# Redesigning a nanobody against an abasic site processing protein

The target is an abasic site processing protein from Burkholderiales, possibly a single domain of it. Its binding site spans largely hydrophobic strands, neighboring loops and an acidic helical surface.

Target sequence: MRSTGFSGLGRGRHTHGLILVDAFYENVAGPDGKNIVLEFRPDPPQTLLVACVWSHWRASKPGEQDLLSFAIITDDPPPEIAEAGHDRCPVAIKQENIDAWLNPEPRNLDASDAILEDKLRPYYVHRLAP

Starting nanobody (VHH): QVQLQESGGGLVQAGGSLRLSCTTSGFTVSRAAVSWFRQAPGEEREFVGAIRRKSGNTYYADSVKGRFTISRDNAKNTFYLQMNSLKTEDTAVYYCAAALVDLAHLNLEGNYDYWGQGTQVTVSS

All structures and binding effects here come from computation, not measurement. Numbering runs sequentially along each chain and follows no antibody scheme. Each variant is built on, and compared with, the best design so far, called the incumbent.

## A104E

With A104E in CDR3, predicted binding is about the same. Ala104 uses its backbone to hydrogen-bond with target Ile72 and Arg88. In a shifted pose, glutamate keeps the Ile72 bond, rests against that residue and forms a salt bridge with Arg88. It also approaches target Glu26, where repulsion may cancel the gain. The starting design remains the incumbent.

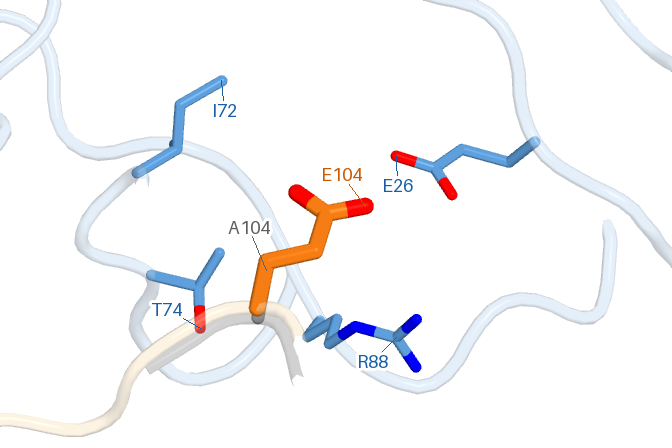
A104E with target Glu26, Ile72, Thr74 and Arg88, showing the old side chain in gray, the new in orange and the target in blue. Dashes in these pictures mark polar contacts in a single prediction; the text goes by what most predictions agree on, which may be fewer bonds.

## E109D

E109D in CDR3 leaves computed binding essentially level. Glu109 only grazes target Arg11, and the shorter aspartate finds no lasting partner, so there was probably little to lose. Glutamate stays.

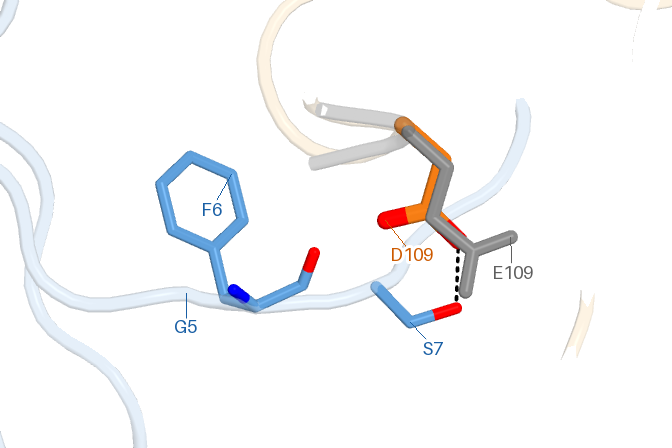
E109D with target Gly5, Phe6 and Ser7.

## Y112I

Predicted binding is weaker with Y112I in CDR3. Tyr112 makes only marginal contact with target Arg11, yet the variant cannot be placed reliably on the target. That contact hardly explains the loss, though isoleucine branches close to the backbone and may suit the loop poorly. The change is dropped.

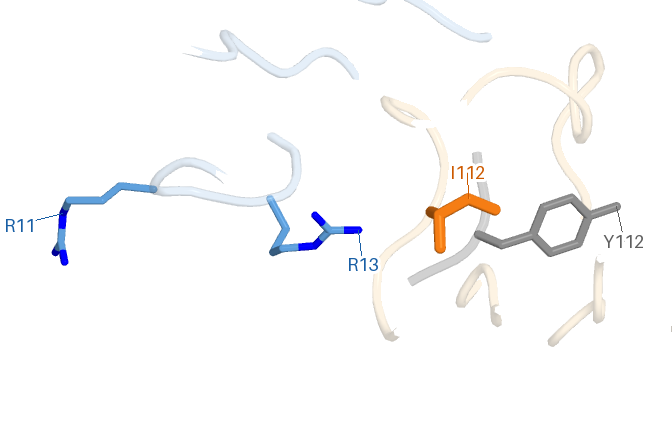
Y112I with target Arg11 and Arg13.

## R31L

R31L in CDR1 sends computed binding down. Arg31 forms a salt bridge with target Asp113 on the acidic helical surface, while the leucine variant has no dependable binding geometry. Replacing a complementary charge with a nonpolar group is the likely cause, and arginine is retained.

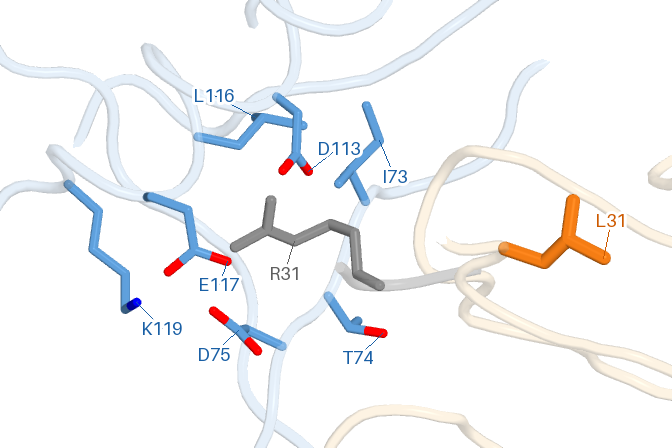
R31L overlaid on the incumbent's pose, with target residues including Asp75, Asp113 and Glu117.

## L108I

After L108I in CDR3, predicted binding holds steady. The pose moves, but neither side chain consistently touches the target. These similar hydrophobic residues seem interchangeable here, and the incumbent keeps leucine.

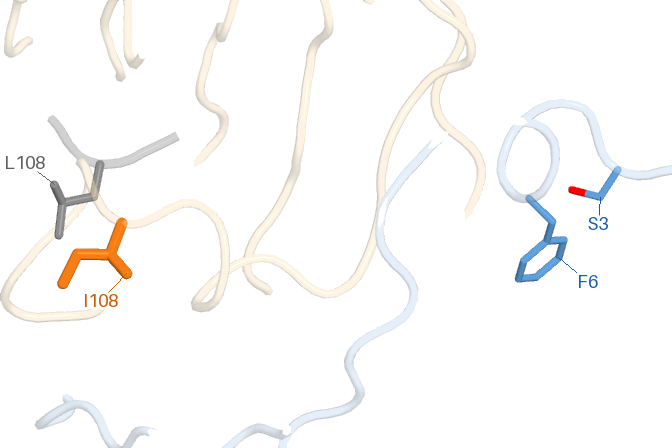
L108I with target Ser3 and Phe6.

## Y59T

Y59T in CDR2 makes little difference to computed binding. Tyr59 lies against target Asp87 and hydrogen-bonds to it, and the smaller threonine loses both interactions as the pose shifts. This suggests the contact is dispensable, but without a gain the change is not adopted.

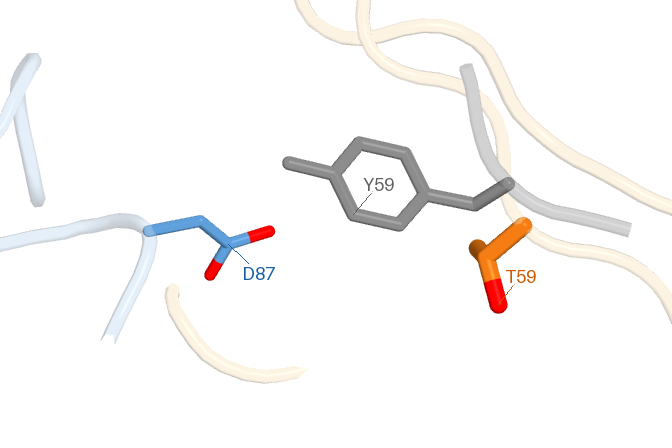
Y59T with target Asp87.

## S55R

Predicted binding is roughly unchanged by S55R in CDR2. Ser55 just brushes target Asp76, whereas arginine settles against it, forms a salt bridge and hydrogen-bonds to the backbone of target Asp87. The pose also shifts. The new polar contacts may only repay the cost of desolvating and ordering a long, charged side chain. The starting design is still the incumbent.

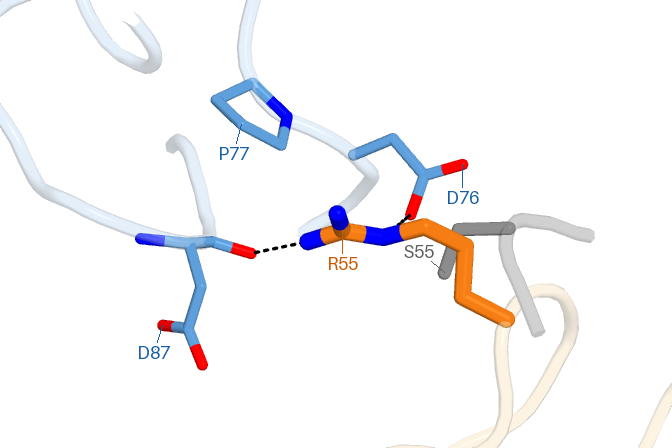
S55R with target Asp76, Pro77 and Asp87.

## G110L

With G110L in CDR3, computed binding goes up. Gly110 only skims target Arg11, His14 and Trp57. In an adjusted pose, leucine nestles against Trp57 and Leu67 on the target's strands, plausibly burying hydrophobic surface that glycine cannot cover. This variant becomes the incumbent.

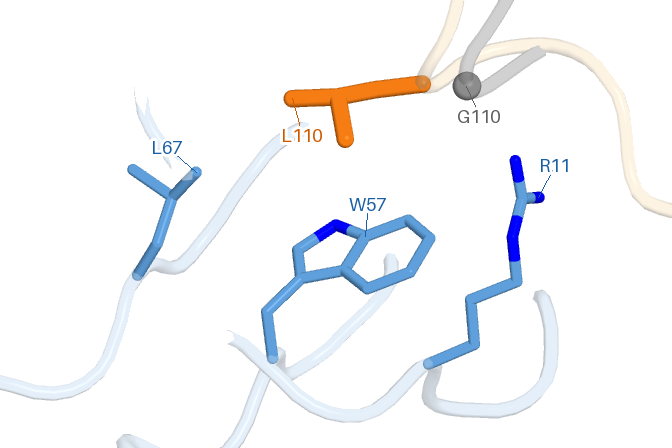
G110L with target Arg11, Trp57 and Leu67.

## L103P

L103P in CDR3 makes predicted binding weaker. Leu103 sits against target Ala71 and Ile73, while proline, in a shifted pose, makes only glancing contact with target Ala71, Ile72 and Thr74.

The flanking binder residues, Asp102 and Ala104, pair with the target backbone through hydrogen bonds. Proline may therefore distort a strand-like segment as well as giving up packing. Leucine stays.

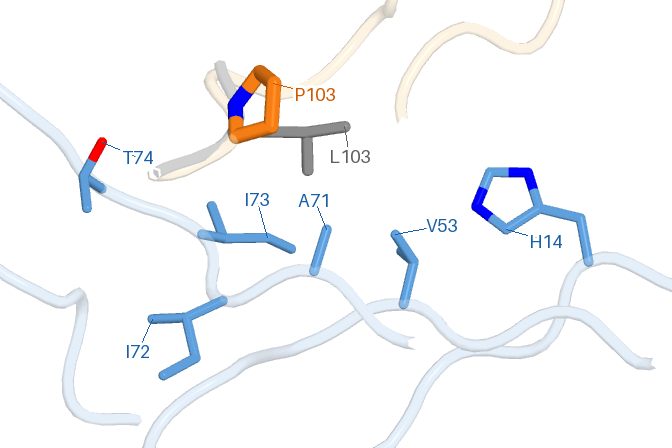
L103P with target residues including Val53, Ala71, Ile72 and Ile73.

## L103V

Computed binding is about level with L103V. Valine still meets target Ala71 but no longer reaches Ile73, and binder Ala104 loses its packing against target Ile72. Set beside proline, this suggests that a smaller hydrophobic residue is acceptable if it suits an extended backbone. The G110L design remains the incumbent.

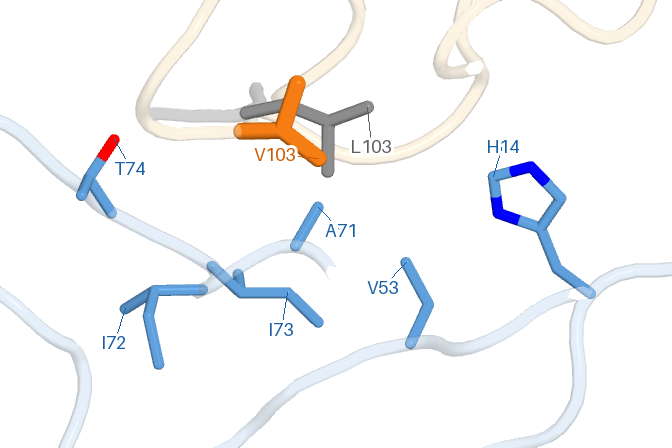
L103V with target residues including Val53, Ala71, Ile72 and Ile73.

## L110M

L110M leaves predicted binding much as it was. Methionine preserves leucine's contacts with target Trp57 and Leu67 and extends to Phe6 and Ser69, while binder Leu100 picks up target Leu109. Covering Trp57 and Leu67 may already supply most of the benefit available here. Leucine is carried forward.

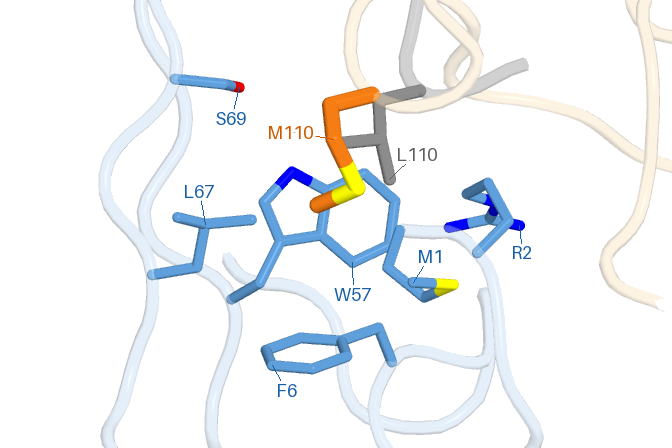
L110M with target residues including Phe6, Trp57, Leu67 and Ser69.

## L108S

Computed binding goes down with L108S in CDR3. Neither residue has a persistent target contact, so the effect looks indirect. Binder Arg52 loses a hydrogen bond to target Thr74, and binder Asp102 comes near the like-charged target Asp75, although binder Leu100 gains contact with target Leu109.

Since isoleucine was tolerated, hydrophobic bulk at position 108 may help hold CDR3 in shape. Serine is not kept.

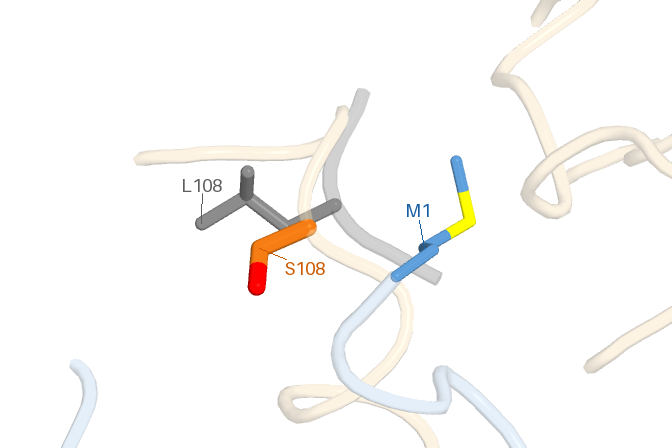
L108S with target Met1.

## Y59R

With Y59R in CDR2, predicted binding is weaker. Arginine gives up tyrosine's hydrogen bond and packing with target Asp87 and finds no stable replacement. Elsewhere, binder Ala104 loses packing with target Ile72, while binder Leu100 gains it with target Leu109.

Threonine shed the Asp87 contact without penalty in the starting design, so arginine's own properties may be responsible, perhaps its positive charge in the vicinity of target Arg88. Tyrosine stays.

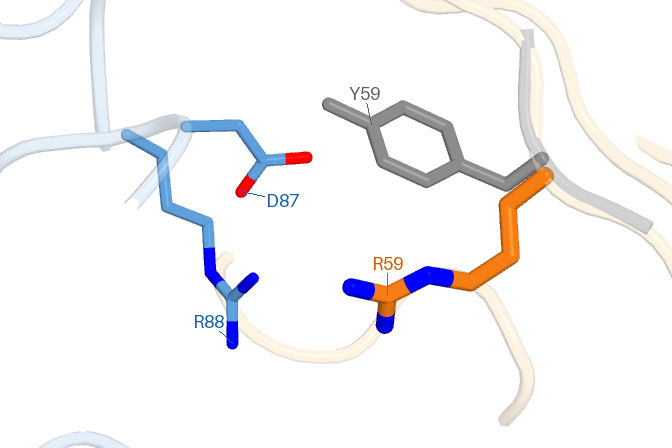
Y59R with target Asp87 and Arg88.

## Y112M

Y112M in CDR3 makes predicted binding much stronger. The residue's backbone hydrogen bond switches from target Arg11 to His14 as the pose shifts. Binder Leu100 now meets target Leu109, binder Asn107 bonds to the backbone of target Phe70, and the backbone of binder Leu110 bonds to target Ser55. In exchange, binder Tyr59 leaves target Asp87, and binder Ala104 loses its bond to target Arg88.

The methionine side chain gains no evident target contact, so the benefit probably comes from reseating the loop. A flexible, unbranched residue may permit an arrangement that tyrosine and isoleucine do not, though isoleucine was tried without Leu110. The incumbent is now G110L+Y112M.

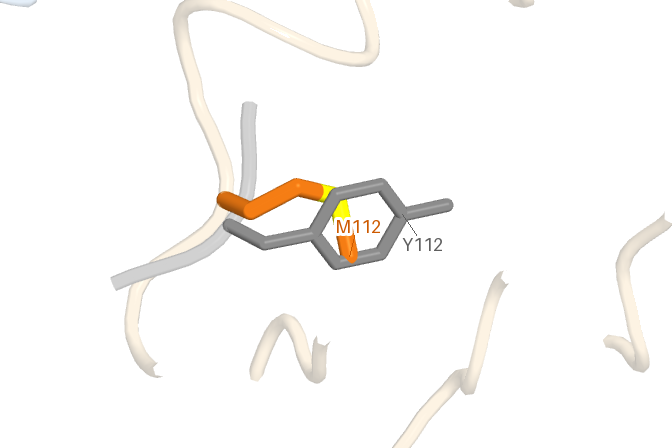
Y112M, with no target residue near enough to be drawn.

## N107G

After N107G in CDR3, computed binding goes up. Asparagine's hydrogen bond to the backbone of target Phe70 disappears, and glycine only lightly touches target Ser69, Phe70 and Ala71.

Nearby, binder Leu110 trades target Met1 for Phe6, and the backbone of binder Met112 switches from target His14 to Arg11. Binder framework residue Trp115 gains contact with target Ser3, while binder Asp113 loses packing with target His14. Glycine's small size and backbone freedom may let its neighbors fit better, outweighing the lost bond. The change is kept.

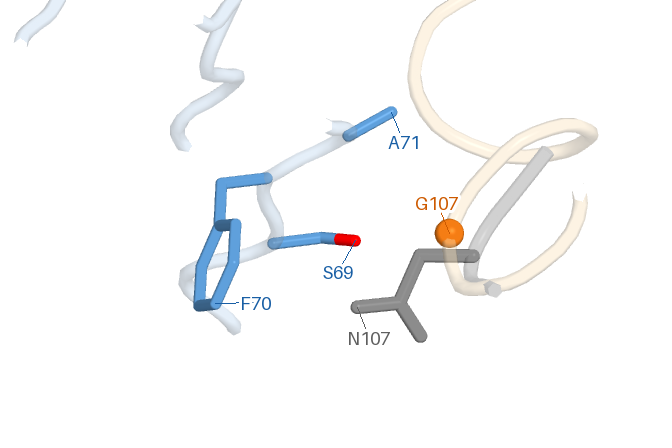
N107G with target Ser69, Phe70 and Ala71.

## What the target wants from a binder

The best design overall is N107G+G110L+Y112M, with a confidently modelled interface and much stronger predicted binding than the start.

Final nanobody: QVQLQESGGGLVQAGGSLRLSCTTSGFTVSRAAVSWFRQAPGEEREFVGAIRRKSGNTYYADSVKGRFTISRDNAKNTFYLQMNSLKTEDTAVYYCAAALVDLAHLGLELNMDYWGQGTQVTVSS

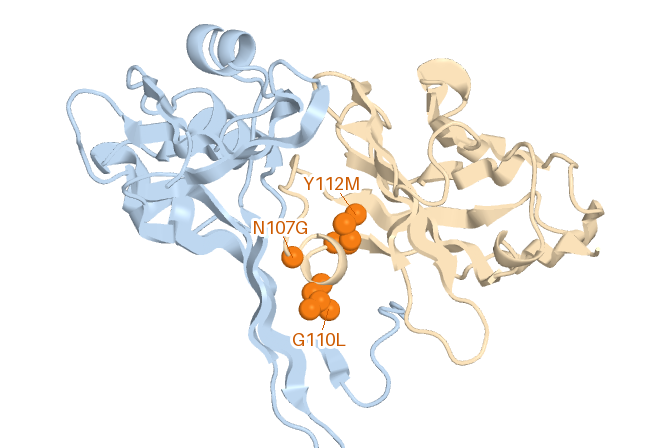
The final complex, with the target in pale blue, the binder in pale orange and the changed side chains as orange spheres.

The predictions favor a hydrophobic CDR3 lying along the target's strands. Binder Asp102 and Ala104 pair with the backbone of target Thr74 and Ile72, while binder Val101 and Leu103 cover target Ile73. Position 103 accepts leucine or valine, and position 110 favors leucine or methionine against target Trp57 and Leu67. Binder Asn111, never varied, adds hydrogen bonds to target Ser55 and Ser69.

Positive binder residues complement the acidic surface: Arg31 pairs with target Asp110 and Asp113, Arg53 with target Asp113, and Lys54 with target Asp75 and Glu117. Of these, only Arg31 was tested. Loop shape also appears to matter, with the predictions favoring glycine at binder position 107, a hydrophobic residue at 108 and methionine at 112.

The changes to avoid, on these predictions, are leucine at 31, arginine at 59, proline at 103, serine at 108 and isoleucine at 112. Extra salt bridges from binder positions 55 or 104 bring no computed gain, so hydrophobic coverage and a well-seated CDR3 look more promising.